Antibody recognition of a DUF5071 protein

The target is a DUF5071 domain-containing protein from Anoxybacillus: MELSEVKRLMKNLSWNMPQEVQLSAIRELTTIDDEYTPLLIQDTEKHCWENAVKVLNKIGYPRNRLAIPCLIELMQDMNWPGVPTAIEILKSIDKSVIVPHIEASLIKAAEDDDRMWIGGIQRLIDILQISESDFHDKEVYKLLKLSDW

The starting binder is an antibody Fv: VH: EVQLVESGGGLVQPGGSLRLSCAASGFTLSYYYMNWVRQAPGKGLEWVGEIEMLVFGSTTHYAESVKGRFTISRDDSKNSLYLQMNSLKTEDTAVYYCARLGPYVSLNKEKPQNKQPWGQGTTVTVSS VL: DIVMTQTPLSLSVTPGQPASISCKSSQSHPLALHIPYLNWVLQKPGQSPQRLIYEASNRDSGVPDRFSGSGSGTDFTLKISRVEAEDVGVYYCMQGVEFPTFGQGTKLEIK

Predicted structure:
């Protein structure tokens, strides 16, 4: 499937579209190449994200592996569309795969002074039952204390 | 403030070796992708190579023109990046910059973009 | 390998006049999580390079609004609506598909 068709279908993920259009887009987008999976979130708006995360969930691991950073970015606001499904996807993936991405995201969130994102990541690691011993860099784990939570 | 300072440039004969250093302050080098970029006299910018974040294994990658001759390393205790240059050629003559050019895409468009600091550069001249 | 081609390679502009720089990539690369959008970088005389535009169209902090970026796929453009003396330097497009690659640069001079 060509990139232009992928982008056309992504517009149909909007919750403003008729329900049948949304469902058709979800089905068709499950066939995209793995390299396009981050676009479902990165190149769309909030009104698409609930359906975008449903596509990623239907695609499944390991095909959705390139979208893992995007799923963690949704933790910037735990009220954002798609967050519950994003957490379910992350729970289904081995901790050894997820933890490096959590560490990278914590570093970014700390540099940005994004205390809500750090708080969302803290909530995420609690749900995933990730502890300090799972971190490769204990200094990165300490960044969690910068949260406003 | 975030800062990068290169050193170690100089005059060297073809076939010689030289080691460049890049000292970082205001951030932890191992948390970021770090890059070397060079600029030959009167020419444009050319990517030389990178080292990935520590959490992703500190893997190194090189431009084809330097692969096998140049080695990037990092010393976390000194918060410093290095470029070991061996078997130098006259076409390696350039100003060498270290830079934090790692990828970053944010879902929050109102958030400031991550900084991409560059050093001041250090000059390498390879001449007989 | 992705090749970035800039045109023109040199511009001489009267102050207050517009300028336009084109950048074309040798291929449209699908996004991956380590692929940035196109960036524009300025190197002023005697200075280190610094980013002006990220993700094809977003101005970096402190960049005047007379700078604008546009384009998608393989074709990108940087425009300066009114060139000022402080805008002299060399402009590079840069893409980070896999690894950073730069266009040849466009030298902007004042007539």
């Amino acid at each position: 499937m060509e990139l232009s068709e992928v982008k056309r279908l992504m517009k149909n993920l909007s919750w403003n579209m008729p329900q049948e259009v949304q469902l058709s887009a979800i089905r068709e987008l499950t066939t995209i190449d793995d390299e396009y999976t981050p676009l479902l979130i990165q190149d769309t708006e909030k009104h698409c994200w609930e359906n975008a995360v449903k596509v990623l969930n239907k695609i499944g691991y390991p095909r959705n592996r390139l979208a893992i950073p995007c799923l963690i970015e949704l933790m910037q606001d735990m009220n954002w569309p798609g967050v519950p499904t994003a957490i379910e996807i992350l729970k289904s993936i081995d901790k050894s795969v997820i933890v490096p991405h959590i560490e990278a995201s914590l570093i970014k969130a700390a540099e940005d002074d994004d205390r809500m994102w750090i708080g969302g990541i803290q909530r995420l690691i609690d749900i995933l039952q990730i502890s300090e011993s799972d971190f490769h860099d204990k200094e990165v784990y300490k960044l969690l204390k910068l949260s406003d939570w | 403030e975030v800062q990068l300072v290169e050193s170690g440039g100089g005059l060297v004969q073809p076939g010689g070796s030289l080691r460049l250093s890049c000292a970082a302050s205001g951030f932890t080098l191992s948390y970021y992708y770090m890059n070397w970029v060079r600029q030959a006299p009167g020419k444009g910018l050319e990517w030389v190579g990178e080292i990935e974040m520590l959490v992703f294994g500190s893997t190194t990658h090189y431009a084809e023109s330097v692969k096998g001759r140049f080695t990037i390393s990092r010393d976390d205790s000194k918060n410093s990046l290095y470029l070991q240059m061996n078997s130098l050629k006259t076409e390696d003559t350039a100003v060498y910059y270290c830079a934090r050019l790692g990828p970053y895409v944010s879902l929050n468009k109102e958030k400031p973009q991550n900084k991409q600091p560059w050093g001041q550069g250090t000059t390498v001249t390879v001449s007989s | 390998d992705i090749v970035m081609t800039q045109t023109p390679l040199s511009l001489s502009v009267t102050p207050g006049q517009p300028a336009s720089i084109s950048c074309k990539s040798s291929q449209s690369h699908p996004l991956a999580l380590h692929i940035p959008y196109l960036n524009w970088v300025l190197q002023k005389p005697g200075q280190s390079p610094q980013r002006l535009i990220y993700e094809a169209s977003n101005r970096d902090s402190g960049v005047p609004d007379r700078f604008s970026g546009s384009g998608s796929g393989t074709d990108f453009t940087l425009k300066i609506s009114r060139v000022e003396a402080e805008d002299v330097g060399v402009y590079y497009c840069m893409q980070g598909v896999e690894f950073p690659t730069f266009g040849q640069g466009t030298k902007l001079e004042i007539k």

The site is mostly helical and mixes nonpolar side chains with acidic ones. CDR-H1 lies against target I107, E111 and V140, and CDR-H2 against the stretch from P100 to A104. CDR-H3 reaches both the acids E111, D112 and D114 and a patch formed by I41, W49, E73 and L74, while CDR-L1 meets E35, Y36 and L39.

Binder residues carry the prefix VH or VL, unprefixed residues belong to the target, and numbering is sequential along each chain. Each variant is made from the incumbent, the best design so far, and compared with it. All structures and changes in binding are computed predictions, with no measurement to confirm them.

After VH K111F, the modelled interface is far less stable. The CDR-H3 lysine forms salt bridges with D112 and D114, whereas the phenylalanine variant has no reliable binding geometry. A neutral ring cannot pair with carboxylates, so lost charge complementarity is a likely cause.

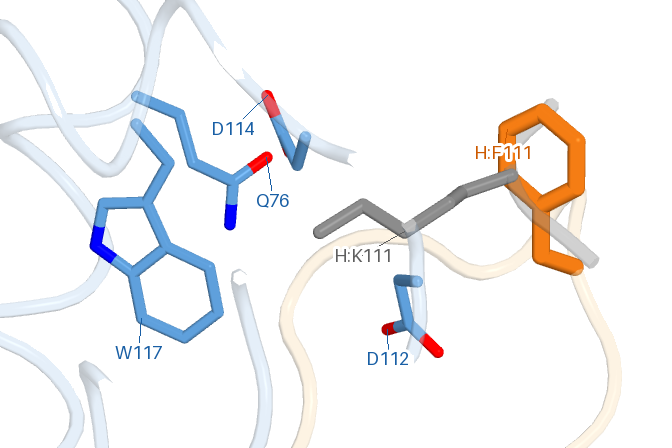
VH K111F, with the old side chain gray, the new one orange, and target Q76, D112, D114 and W117 blue. In every panel, a dashed line is a polar contact in that particular model; the description keeps to bonds found in a majority of the models.

Carrying VL L33R, the binder is predicted to bind far more weakly than the incumbent. This CDR-L1 leucine has no consistent partner on the target, yet with arginine the antibody cannot be placed with confidence. The contacts do not explain the loss.

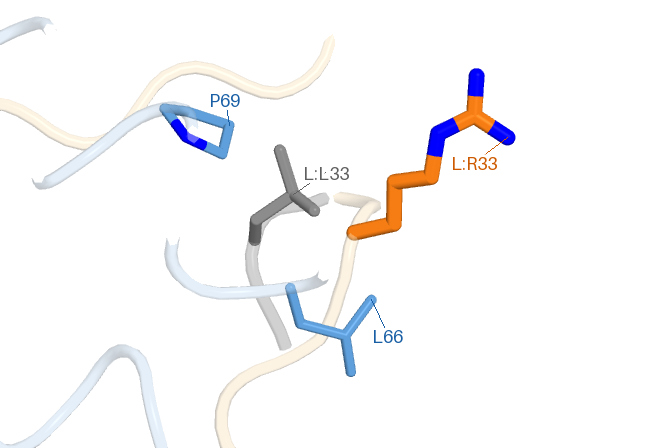
VL L33R with target L66 and P69.

With VH M53V, computed engagement of the target wanes sharply. The CDR-H2 methionine rests against A104, and the valine variant finds no dependable fit. Alanine projects very little from its helix, so reaching it may require a longer, more flexible side chain than valine.

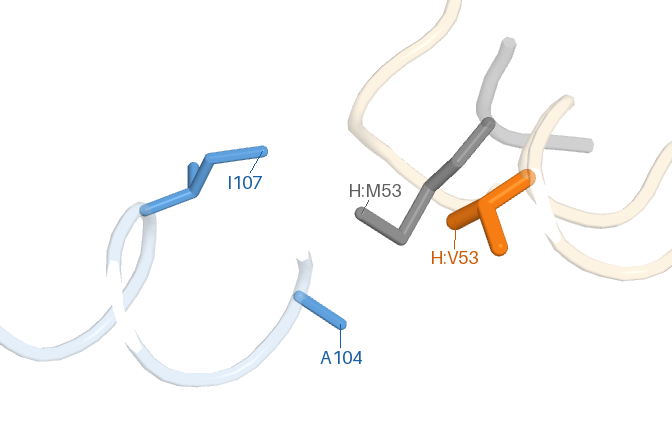
VH M53V with target A104 and I107.

The VL Y37H variant looks about level in the predictions, and the incumbent stays. The CDR-L1 tyrosine only grazes Q42, and the smaller histidine makes no lasting contact, so there is apparently little to lose.

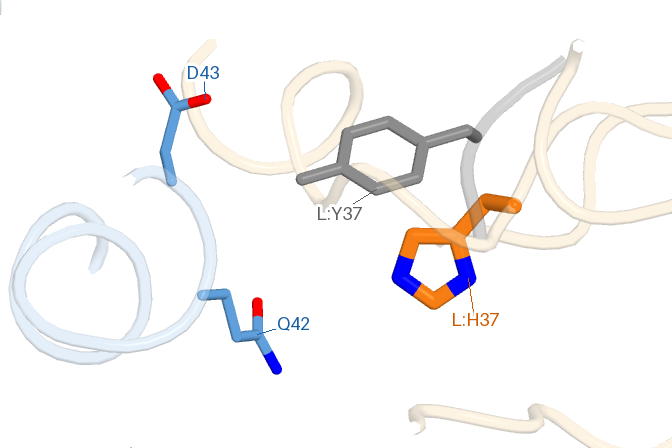
VL Y37H with target Q42 and D43.

The predicted effect of VH R100H is a large reduction in binding. The CDR-H3 arginine forms a salt bridge with E111, while the histidine variant's placement is uncertain. Histidine is shorter and mostly neutral, but this comparison cannot separate loss of the bridge from a poor fit of the ring.

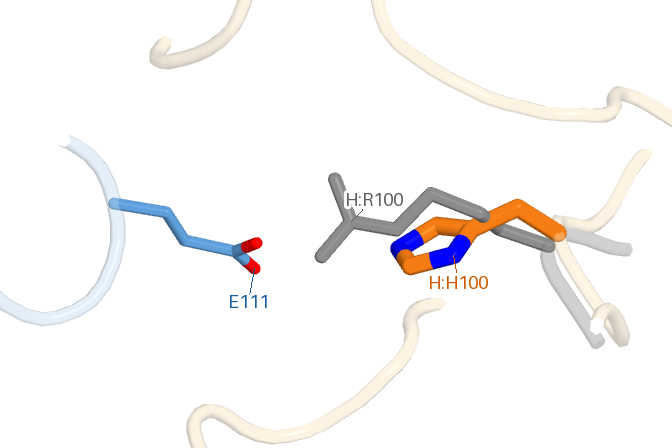
VH R100H with target E111.

After VH L107N, the interface is expected to be far less stable. This CDR-H3 leucine lies against I41, W49, E73 and L74, and asparagine yields no trustworthy complex. The two side chains are similar in size, which suggests that a polar amide is unwelcome on this largely hydrophobic patch.

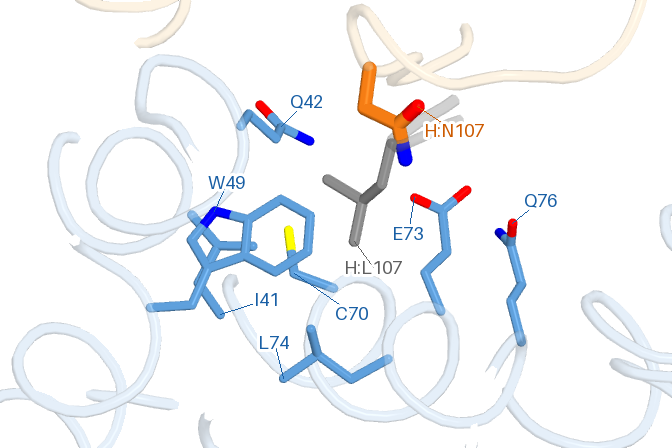
VH L107N laid onto the incumbent's pose, with target residues including I41, W49, E73 and L74.

Carrying VH L107Y, the binder forms a far weaker modelled interaction. The leucine's packing again gives way to an uncertain placement. Tyrosine offers ample nonpolar surface, so its bulk, flat shape or hydroxyl may be the obstacle. The starting design remains the incumbent.

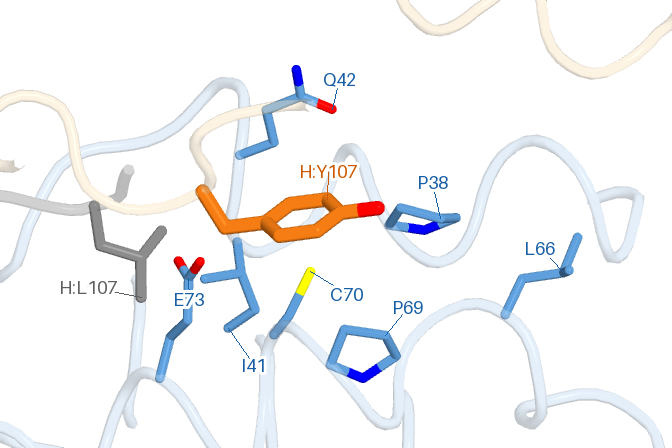
VH L107Y with target residues including I41, Q42, C70 and E73.

With VH L54K, predicted engagement intensifies, and the variant becomes the incumbent. The CDR-H2 leucine makes no regular contact, while lysine just brushes D137. A positive charge near that carboxylate may help, as may removing an unused hydrophobic group, although so light a contact is an incomplete explanation.

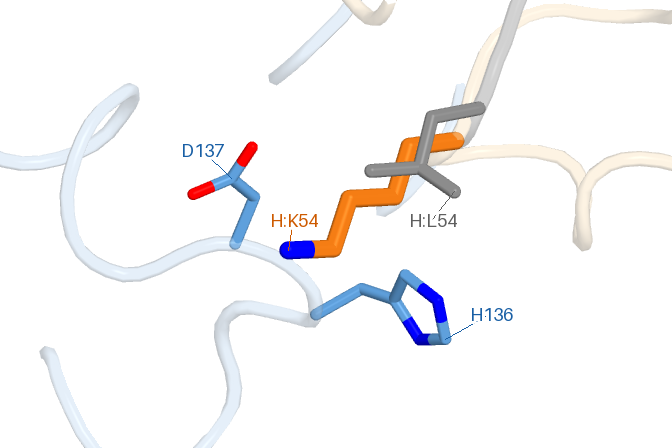
VH L54K with target H136 and D137.

The VH Y31R variant looks like a large step backward in predicted binding. Arginine keeps the CDR-H1 tyrosine's contacts with I107 and V140 and adds a salt bridge to D137. Elsewhere VH V55 meets P100 and VH N114 meets E111, but VH K111 loses its bridge to D112. The additions seem not to repay that loss or the removal of a broad ring from nonpolar neighbours.

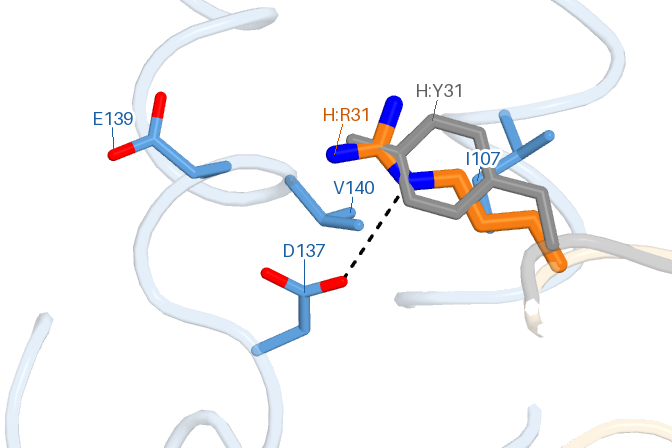
VH Y31R with target I107, D137, E139 and V140.

The computed effect of VH Y31L is a steep fall in binding. Where tyrosine covers I107 and V140, leucine gives no well-defined complex. Taken with the arginine result, this suggests that the position needs an aromatic face and that hydrophobicity alone is insufficient.

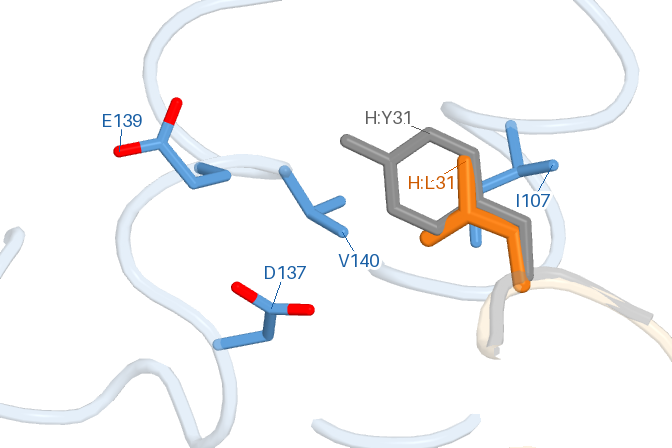
VH Y31L laid onto the incumbent's pose, with target I107, D137, E139 and V140.

After VH L107I, the modelled interface is more stable, and the mutation joins VH L54K in the incumbent. Isoleucine retains I41, W49, E73 and L74, also reaches Q42 and C70, and makes a backbone hydrogen bond to E73. Nearby, VH S106 gains a hydrogen bond to E73 and VH N108 one to Q76. VH K54 settles against D137, while VH Y104 gives up a hydrogen bond to D112. Moving the side-chain branch toward the backbone preserves size and hydrophobicity, and may seat the whole loop more closely.

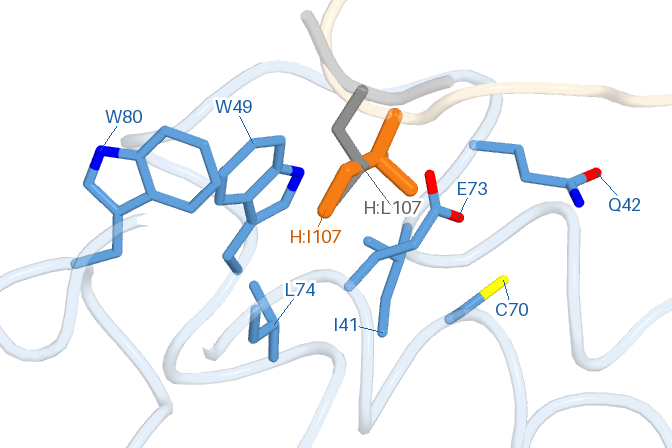
VH L107I with target I41, Q42, W49, C70, E73, L74 and W80.

Carrying VH N108R, the binder is expected to bind more weakly than the incumbent. Arginine preserves the CDR-H3 asparagine's hydrogen bond to Q76 and adds packing against Q76 and W80. VH Y104 regains its bond to D112, but VH K111 no longer lies against that residue. The longer side chain may shift the loop at a cost that outweighs its new contacts.

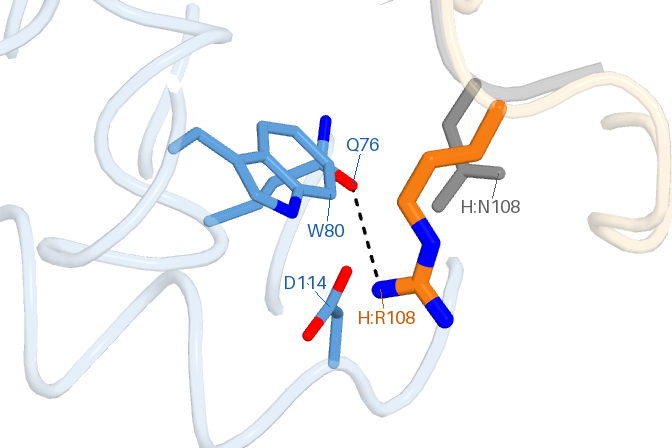
VH N108R with target Q76, W80 and D114.

With VL H34D, computed engagement persists essentially unchanged, and the mutation is not kept. The CDR-L1 histidine lies against E35 and Y36 and hydrogen-bonds to the E35 backbone, whereas aspartate merely skims L39. The histidine's contacts appear to contribute little on balance.

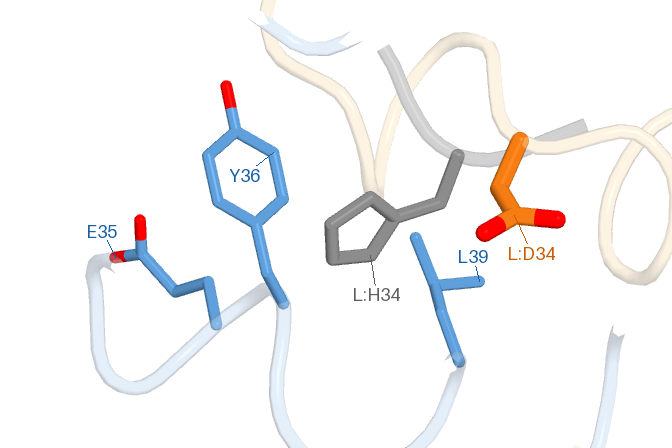
VL H34D with target E35, Y36 and L39.

The VH R100S variant looks like a draw in the predictions, so arginine stays. Serine gives up the salt bridge to E111 without finding another partner, and VH K111 loses its packing against D112. The bridge thus seems dispensable in this incumbent. The earlier loss with histidine may reflect the ring itself, or a starting interface less able to absorb the change.

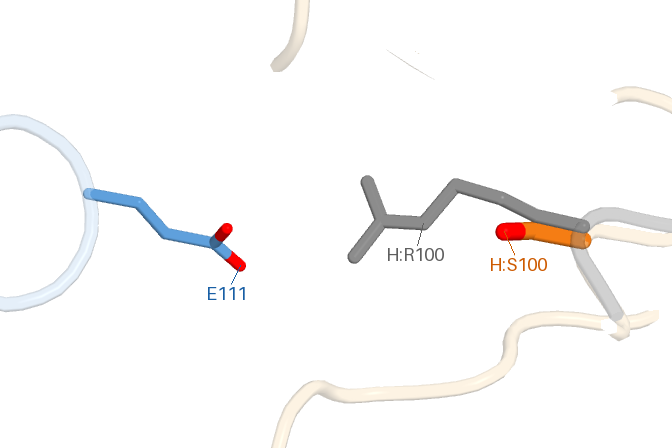
VH R100S with target E111.

The predicted effect of VH Y31W is improved binding, and the variant becomes the incumbent. Tryptophan keeps I107 and V140, extends to E139 and L143, and forms a hydrogen bond with D137. The indole plausibly supplies the aromatic face that arginine and leucine lack, with more area than tyrosine and an NH suited to the acidic rim.

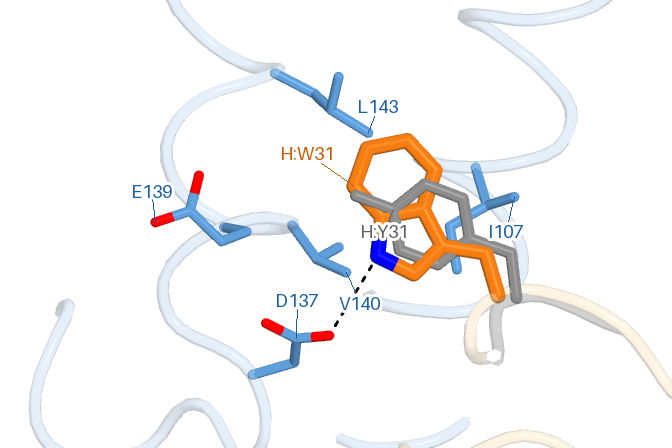
VH Y31W with target I107, D137, E139, V140 and L143.

After VH N114P, the modelled interface is about as stable as before, and the incumbent stands. The CDR-H3 asparagine makes only glancing contact with E111 and D112, while proline rests against E111. Neither the closer contact nor proline's rigidity brings an evident net benefit.

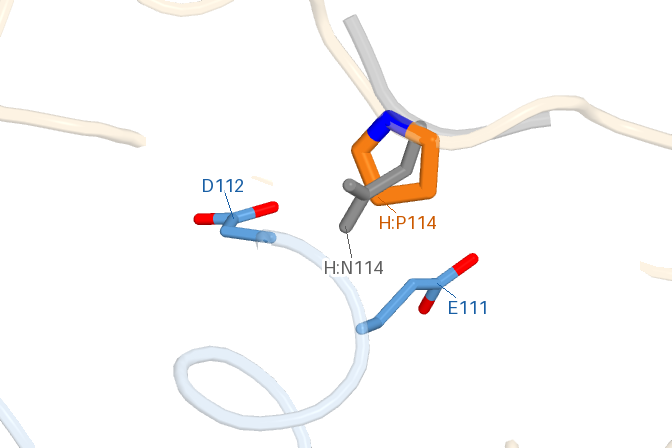
VH N114P with target E111 and D112.

The best design is VH Y31W/L54K/L107I, which has a confidently modelled interface and is predicted to bind far better than the start: VH: EVQLVESGGGLVQPGGSLRLSCAASGFTLSWYYMNWVRQAPGKGLEWVGEIEMKVFGSTTHYAESVKGRFTISRDDSKNSLYLQMNSLKTEDTAVYYCARLGPYVSINKEKPQNKQPWGQGTTVTVSS VL: DIVMTQTPLSLSVTPGQPASISCKSSQSHPLALHIPYLNWVLQKPGQSPQRLIYEASNRDSGVPDRFSGSGSGTDFTLKISRVEAEDVGVYYCMQGVEFPTFGQGTKLEIK

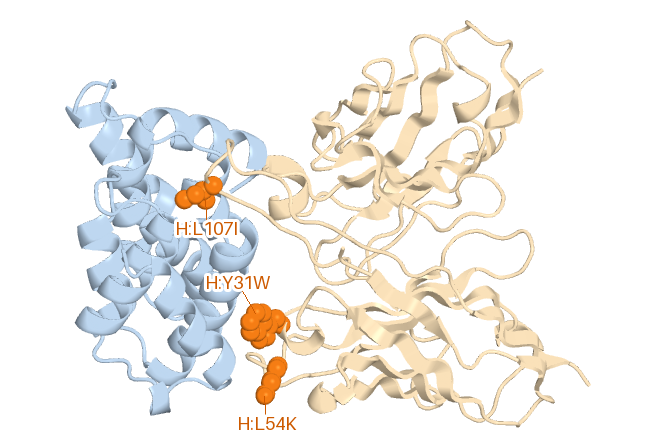
The whole final complex, with the target pale blue, the binder pale orange and the VH Y31W/L54K/L107I side chains as orange spheres.

The predictions favor a binder that fits two largely nonpolar patches, each with a particular shape. At VH 31, a broad aromatic ring suits the surface of I107, V140 and L143, with tryptophan the best of those tried. At VH 107, a medium-sized aliphatic side chain suits I41, W49 and L74, with isoleucine ahead of leucine. Around these, they favor lysine at VH 111 facing D112 and D114, lysine at VH 54 near D137, methionine at VH 53 reaching A104, and a compact asparagine at VH 108 bonding to Q76. VL 34, VL 37 and VH 114 tolerate the replacements tried.

The predictions argue against polar or bulky residues at VH 107, nonaromatic ones at VH 31, phenylalanine at VH 111 and valine at VH 53. Histidine at VH 100 is also disfavored, although serine is tolerated in a later background. Positive charge is no general remedy for this acidic site, since arginine at VH 31, VH 108 or VL 33 lowers predicted binding, in the two VH cases despite adding contacts.